# Minibinder substitutions against a bacterial HEPN domain protein

The target was a HEPN domain protein from bacteria.

Target sequence: METKAAAEWFKQAAYDIKSAETLFLKKQYIHCVFFCHLALEKTLKGIYVKKKGELPARTHNLLYFVEKLELKPEKEMDDFLTDLNSMSIPTRYPDSLAKMAKVFTRKRTKEMLDKSKGALKWAESLI

Starting binder: MSEEEAEEILQALEDAKEDAANELLEAIDAKDDDDEESEELLQQAFENLFAADEALQDFIEFMQQ

The predicted pose of the binder on its target:
């Protein structure tokens, strides 16, 4: 069951990053970033299950998993994960979609999406 | 729970998430910037997708127990 659960976390992360791509093409930038974060969260949970054999904490904090897994991302990756981590609450519980549209421009969202794909490849190298 | 039972539940939860995702895509296509109700429906469709995803995550965690 633990091996099956880790595989399911990774399967769902792959599904979520594809959802992020679709939402970007549909100009739904806040929702795109939501799925970027969700994909990385599920990937880190999958790695946690595989390496620790324990139930992952119920948290949206990516940096919790970076710490608990003792990962040492390079500075650029660490900066990106910190930035993406800060988007968890605004993308799930926006005060106003109109206000959030000013934050999630096409340019910024494309950068977040591309870096999320890179982070998923980096995370795959850890298993 | 048997592996077959777990797979059936996973498939049902994945199907529910896919249905919610399709409803979100429909709400996106129907969005009208001059209609606040269409924006509220879009947000509701997104929240429904989030709830379907949480149910799937809950079951993945249950499989570990």
């Amino acid at each position: 069951m633990e091996t099956k659960a880790a595989a399911e976390w990774f399967k769902q992360a792959a599904y979520d990053i594809k959802s992020a791509e679709t939402l970007f093409l549909k100009k739904q930038y806040i929702h795109c970033v939501f799925f970027c974060h969700l994909a990385l969260e599920k990937t880190l949970k999958g790695i946690y299950v595989k390496k620790k054999g324990e139930l992952p904490a119920r948290t949206h904090n990516l940096l919790y998993f970076v710490e608990k897994l003792e990962l040492k991302p390079e500075k650029e990756m660490d900066d990106f994960l910190t930035d993406l981590n800060s988007m968890s609450i605004p993308t799930r519980y926006p005060d106003s979609l109109a206000k959030m549209a000013k934050v999630f421009t096409r340019k910024r969202t494309k950068e977040m999406l591309d870096k999320s794909k890179g982070a998923l490849k980096w995370a795959e190298s850890l298993i | 729970m048997s592996e077959e039972e777990a797979e059936e539940i996973l498939q049902a939860l994945e199907d529910a998430k896919e249905d919610a995702a399709n409803e979100l895509l429909e709400a996106i296509d129907a969005k009208d910037d001059d209609d606040e109700e269409s924006e509220e429906l879009l947000q509701q469709a997104f929240e429904n997708l989030f709830a379907a995803d949480e149910a799937l995550q809950d079951f993945i965690e249950f499989m570990q127990q």

All structures and binding outcomes here were computed, and none was measured.

## Around the target's F35, K42 and K26

Round 1 changed the binder's E to K at position 18 and L to M at position 49, and computed binding went down. In helix 1, E18 had grazed the target's Y15, whereas lysine found no lasting partner. In helix 2, M49 lay against the target's F35 as leucine had. These small differences did not explain the drop, and the starting design remained the running best.

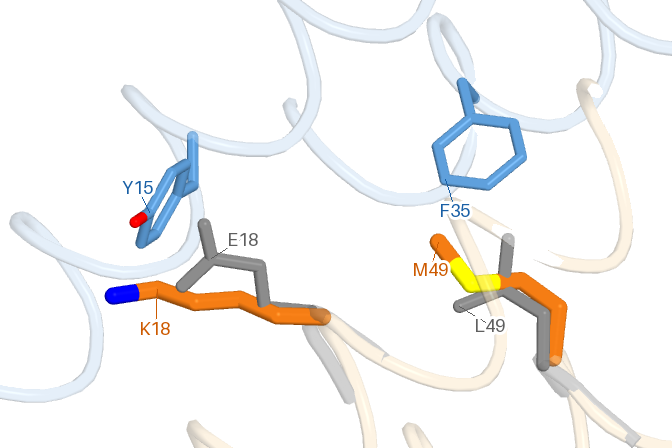
L to M at 49 and E to K at 18 near the target's Y15 and F35, with old side chains gray, new ones orange and target residues blue. Each close-up shows one of several predicted models, with close polar atoms joined by dashes; some don't hold up in repeat predictions, and the text doesn't count them.

Round 2 paired D to M at position 53 with D to W at position 58, which the calculation strongly disfavored. The variant could not be placed reliably on the target. Both aspartates, in helix 2, had formed salt bridges, D53 with the target's K42 and D58 with its R58. Losing those charge pairs was a plausible cause.

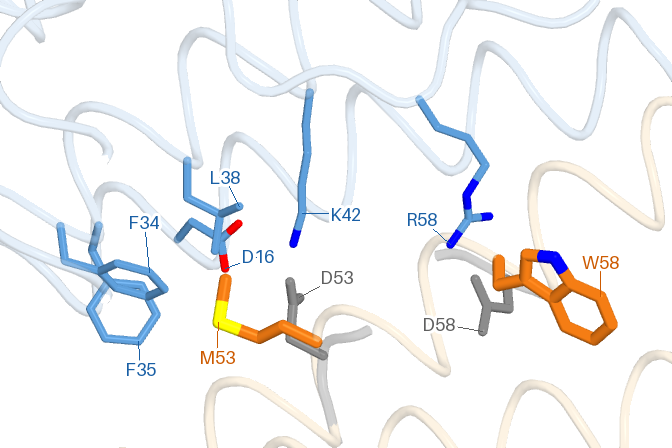
D to M at 53 and D to W at 58, laid onto the earlier pose near the target's D16, K42 and R58.

In round 3, D to E at position 29 and D to N at position 53 were predicted to be very harmful. E29 kept the salt bridge to the target's K26. N53 avoided aspartate's like-charge encounter with the target's D16 but offered its K42 only a hydrogen bond. The charge pair may have mattered more than the repulsion, though the two substitutions were not separated.

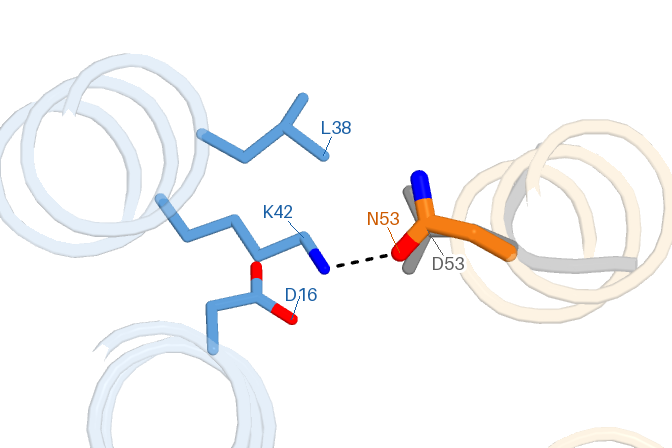
D to N at 53, with the target's D16, L38 and K42.

Round 4 combined L to Q at position 25 with Q to S at position 43, and computed binding fell steeply. No dependable complex emerged. The binder's L25 had rested against the target's K26, while Q43 only brushed the target's P94 and L97. Polar glutamine may have been a poor match for the hydrocarbon stem of that lysine.

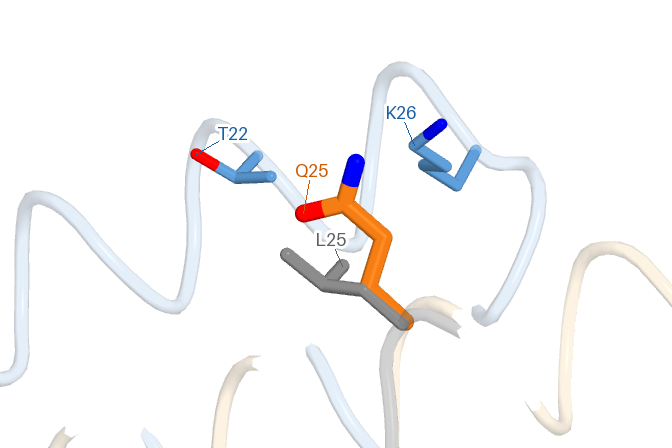
L to Q at 25, laid onto the earlier pose beside the target's T22 and K26.

The calculation heavily disfavored round 5, D to N at position 53 with I to F at position 60. The binder's placement again became uncertain. Besides giving up the charge facing the target's K42, this variant put a large ring where I60 had nestled against the target's A5, E8 and W9. Either change could have been responsible.

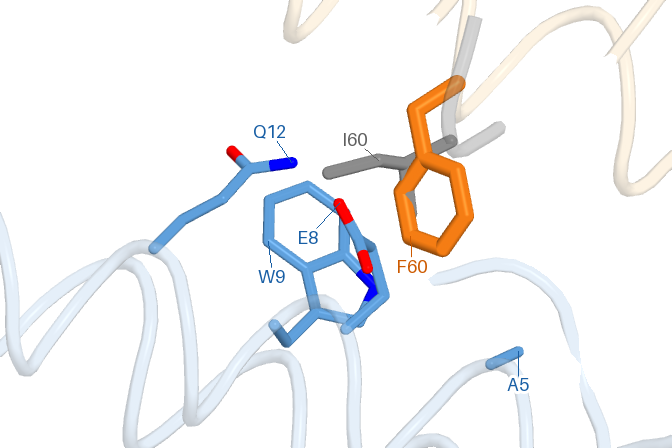
I to F at 60, with the target's A5, E8, W9 and Q12.

With A to S at position 21 and L to W at position 25, round 6 lowered computed binding. Serine lost alanine's faint contact with the target's Y15. Tryptophan kept the contact with the target's K26 and spread onto its T22 and L23, so covering more surface was not enough to improve this pair.

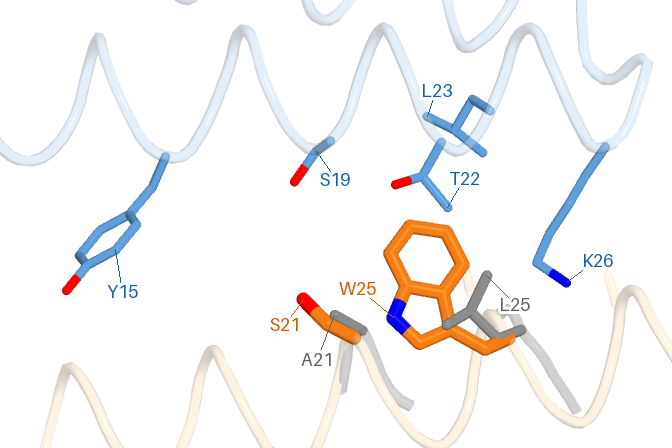
L to W at 25 and A to S at 21, with the target's Y15, T22, L23 and K26.

Round 7 tried I to Q at position 28 and L to K at position 49, a combination predicted to be severely harmful. The binding arrangement was left unresolved. The binder's I28 had leaned on the target's K26 and Q28, and L49 on the target's F35. Both nonpolar contacts were handed to polar side chains, and a charge against F35 may have been especially costly.

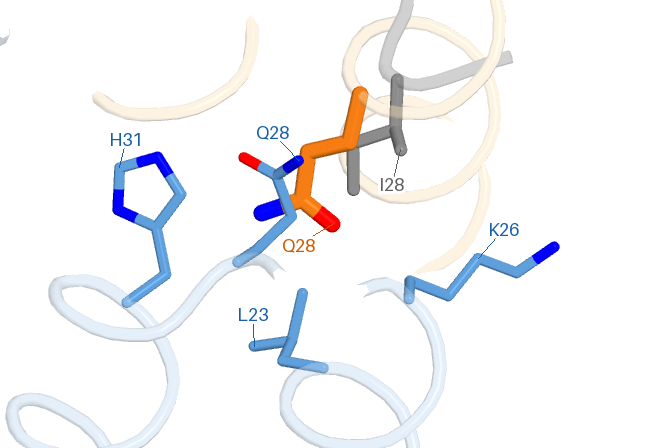
I to Q at 28, laid onto the earlier pose near the target's L23, K26, Q28 and H31.

## The target's first helix and the loops

Round 8 made one substitution, I to L at position 60, and computed binding went down. Leucine still touched the target's E8 and W9 but no longer its A5. The binder also lost K17's hydrogen bond to the target's Q12 and M63's contact with the target's K4. Since leucine and isoleucine are the same size, the site seemed sensitive to where the side chain branched.

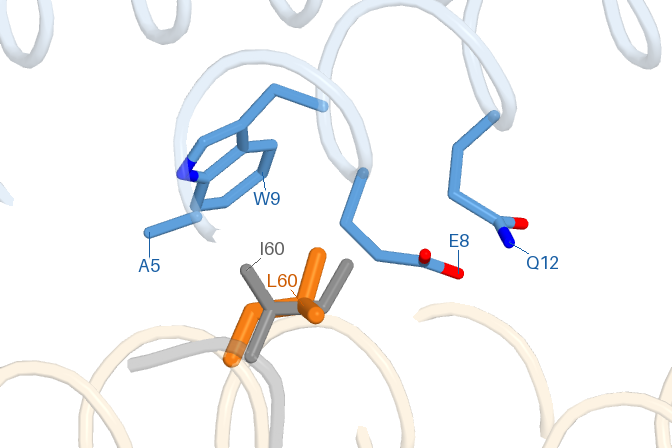
I to L at 60, with the target's A5, E8, W9 and Q12.

Round 9 brought K to Y at position 31 and E to D at position 61, and the calculation favored the pair. In the binder's loop, K31 had lacked a stable partner, but the tyrosine ring settled against the target's L97. The binder's E39 also reached L97, hydrogen bonding to its backbone, and L42 met the target's H31. The shorter D61 lost contact with the target's W9 while keeping L55 and the salt bridge to R58.

The new loop contacts may have outweighed losses elsewhere, including the salt bridge from the binder's E7 to the target's K4, though neither substitution was tested alone. Both were carried forward in the running best.

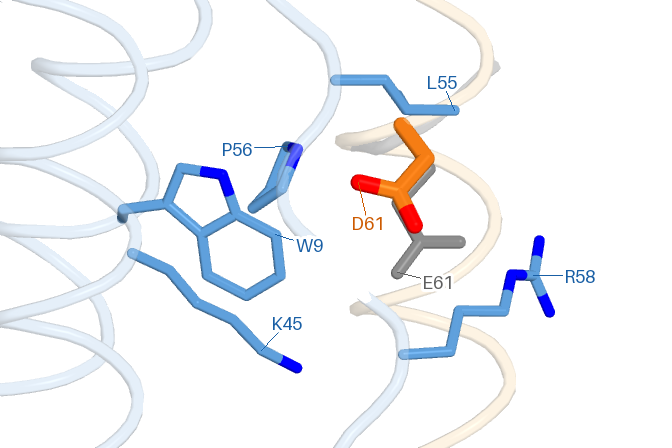
E to D at 61, with the target's W9, L55 and R58.

In round 10, E to R at position 14 raised computed binding. This helix 1 glutamate had paired with the target's K11 while sitting near its negative E8. Arginine reversed the arrangement, bridging to E8 and lying along K11 despite their shared charge. The binder's E7 regained its bridge to the target's K4, and K17 its hydrogen bond to the target's Q12. E8 appeared to be the more useful partner, and R14 joined the running best.

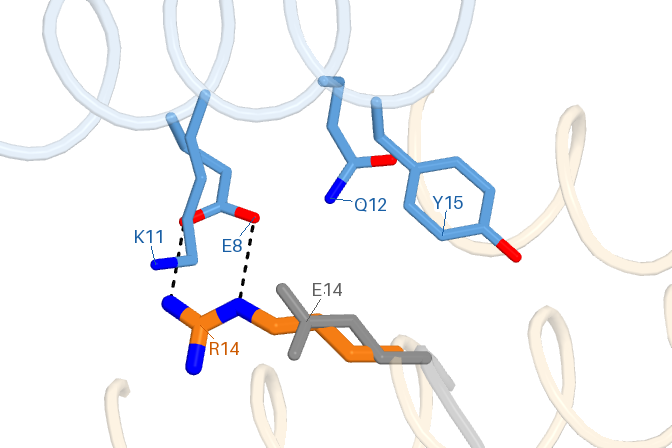
E to R at 14, with the target's E8, K11, Q12 and Y15.

Round 11, Q to A at position 64, was predicted to be harmless but no help. Near the end of helix 2, glutamine had touched the target's E2, V49 and L55 and hydrogen bonded to the backbone of the target's E54. Alanine only skimmed this area, suggesting that those contacts contributed little. The running best kept Q64.

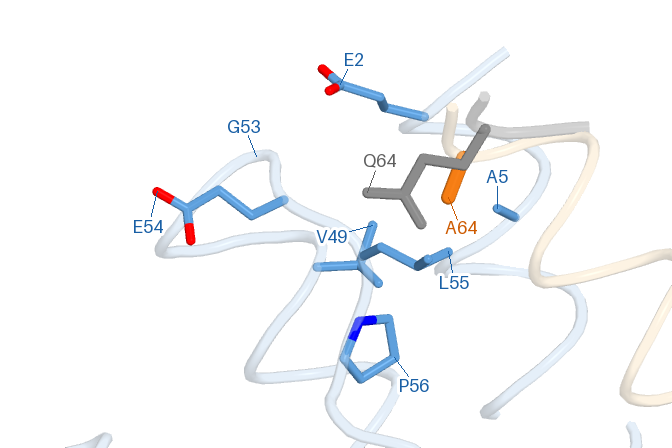
Q to A at 64, with the target's E2, V49, E54 and L55.

Round 12 added I to A at position 28 to the same Q to A at position 64, and computed binding declined. A64 again made only glancing contact. The binder's A28 still touched the target's Q28 but fell short of its K26. Because A64 alone had been neutral, the smaller side chain at 28 was the likelier cause, despite new contacts from the binder's L24 and L25.

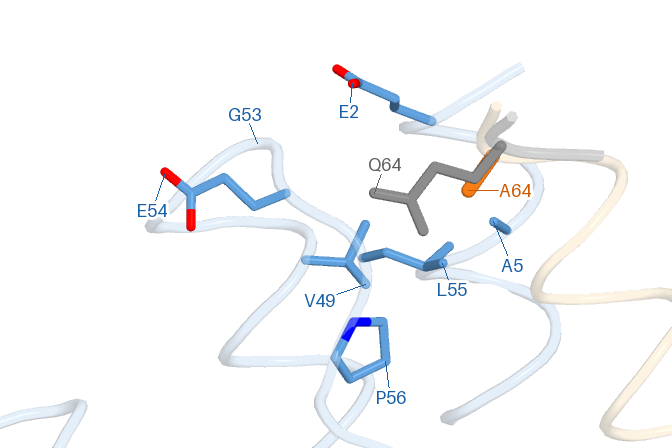
Q to A at 64, with the target's E2, A5, E54 and L55.

L to N at position 10 and D to I at position 61 were disfavored by the calculation in round 13. Leucine had lain against the target's K4 and E8, whereas asparagine only hydrogen bonded to E8. Isoleucine touched the target's W9, P56 and R58, but gave up L55 and could not form the salt bridge to R58. Either exchange might have accounted for the decline.

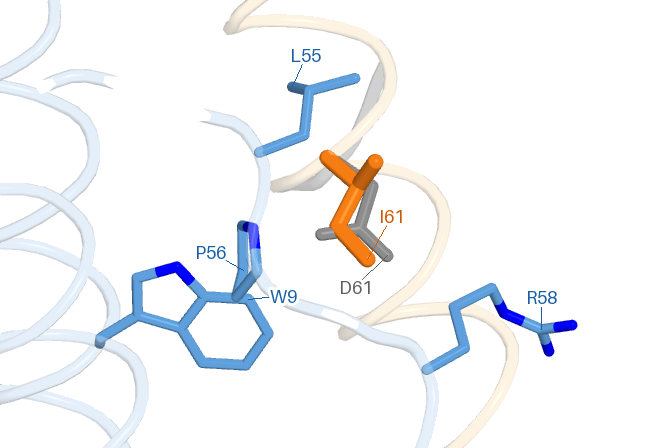
D to I at 61, with the target's W9, L55, P56 and R58.

## The charged rim and the aromatic patches

Computed binding dropped sharply in round 14 with L to K at position 10 alone. The prediction yielded no trustworthy complex. Although the target's E8 offered a possible partner, lysine would also have sat near the target's K4 and the binder's own R14. The position seemed to suit leucine's nonpolar contact better than another positive charge.

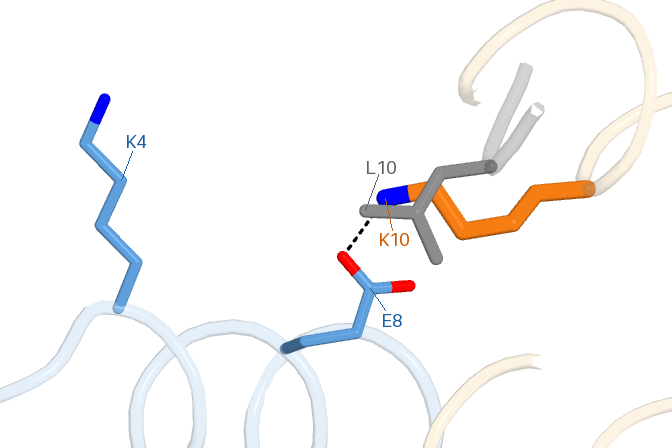
L to K at 10, with the target's K4 and E8.

Round 15, E to Q at position 7 with D to H at position 58, was predicted to be highly harmful. Q7 let go of the target's K4, and H58 only grazed the target's R58, so both positions lost their salt bridges. The binder's E3 picked up K4, apparently without making good the loss.

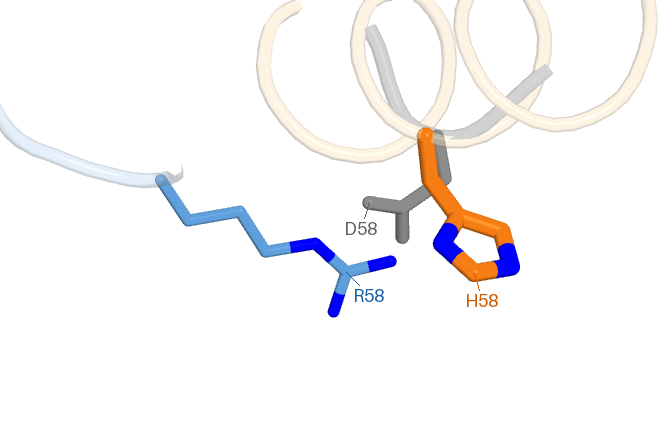
D to H at 58, with the target's R58.

For round 16, E to T at position 54 and I to H at position 60 sent computed binding far down. The binder's E54 had only brushed the target's H60 and R92, and threonine held neither. Histidine kept isoleucine's neighbors and added hydrogen bonds to the target's W9 and A5 backbone, but helix 1 lost contacts with the target's K4 and Q12. A ring may have fitted this shape-sensitive site poorly, though T54 could have contributed.

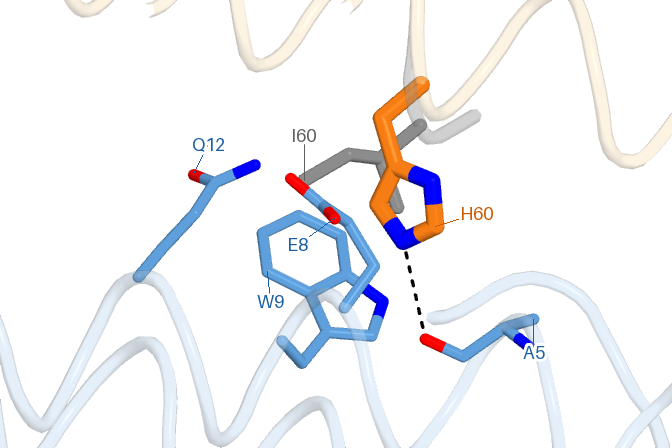
I to H at 60, with the target's A5, E8, W9 and Q12.

Round 17 changed L to F at position 49 and left computed binding about level. The ring extended beyond the target's F35 to its F34 and L38. Gains like these may have been offset by losses, such as the binder's E39 no longer resting on the target's L97. The site tolerated a larger hydrophobic residue, but the running best retained leucine.

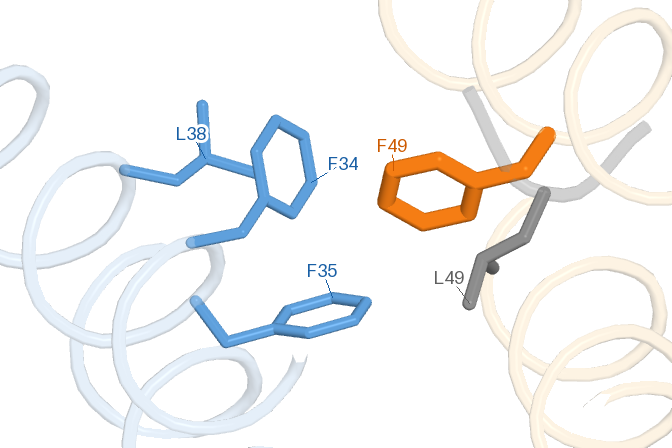
L to F at 49, with the target's F34, F35 and L38.

In round 18, the calculation strongly disfavored L to I at position 10 with I to M at position 60. I10 kept the target's E8 but lost its K4, and M60, like leucine before it, missed the target's A5. The binder's E7 and M63 also parted from K4. Staying hydrophobic was not sufficient for this pair, perhaps because the new shapes loosened this end of the interface.

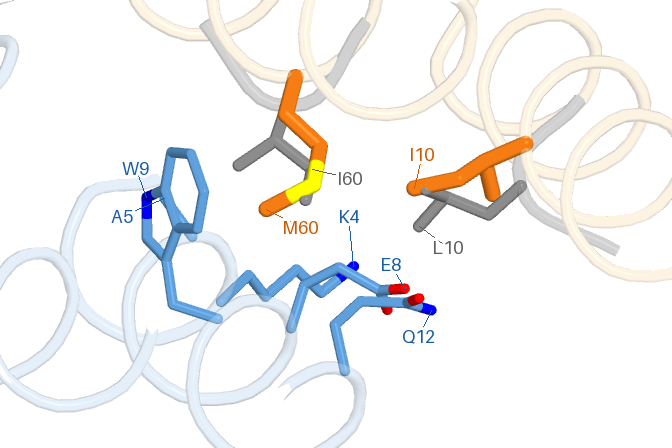
I to M at 60 and L to I at 10, with the target's K4, A5, E8 and W9.

Round 19 introduced A to L at position 21 and F to Q at position 50, which together were predicted to be helpful. Alanine had hardly reached the target's Y15, while leucine extended to its F35, alongside the binder's L49. Q50 kept phenylalanine's contact with the target's F34 but dropped R92. Fuller nonpolar cover of F35 was a plausible reason, although the credit could not be divided. Both substitutions entered the running best.

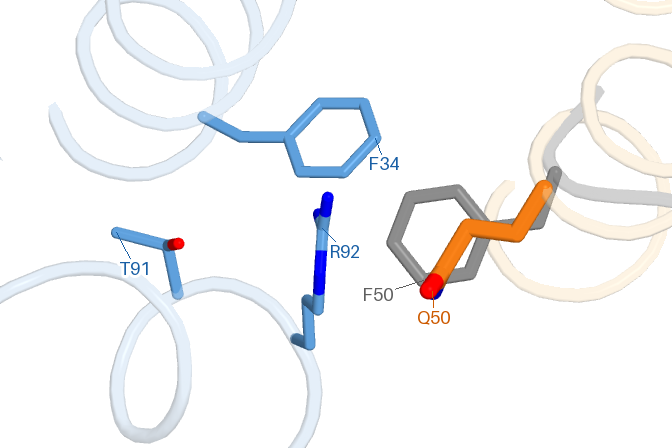
F to Q at 50, with the target's F34, T91 and R92.

## The whole interface

The best design overall came from round 19 and carried R14, L21, Y31, Q50 and D61. Its computed binding was far above the start's, and its interface was predicted with confidence.

Final binder: MSEEEAEEILQALRDAKEDALNELLEAIDAYDDDDEESEELLQQAFENLQAADEALQDFIDFMQQ

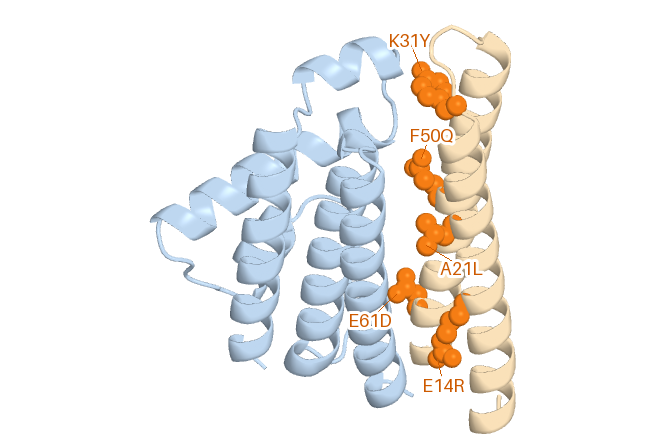
The final complex, with the target pale blue, the binder pale orange and the side chains that differ from the start as orange spheres.

The predictions favored nonpolar cover for the target's H31, F34 and F35, supplied by the binder's L21, F46 and L49, with phenylalanine also tolerated at 49. They favored isoleucine at 60 against the target's A5, E8 and W9, and leucine at 10 beside its E8. Designs with L25 and I28 near the target's T22, K26 and Q28 fared better than those replacing them. Y31 against the target's L97 was favored together with D61, as L21 was together with Q50.

Among charges, the predictions favored arginine at 14 facing the target's E8, and designs that kept acids at 7, 53 and 58 facing its K4, K42 and R58, although those acids were only ever changed in paired substitutions. Position 64 could be trimmed to alanine at no apparent cost.

The calculations argued against lysine at 10, reshaping position 60, neutralizing those acids, and placing polar residues on the nonpolar contacts at 25, 28 and 49. Extra contacts alone did not reliably raise predicted binding.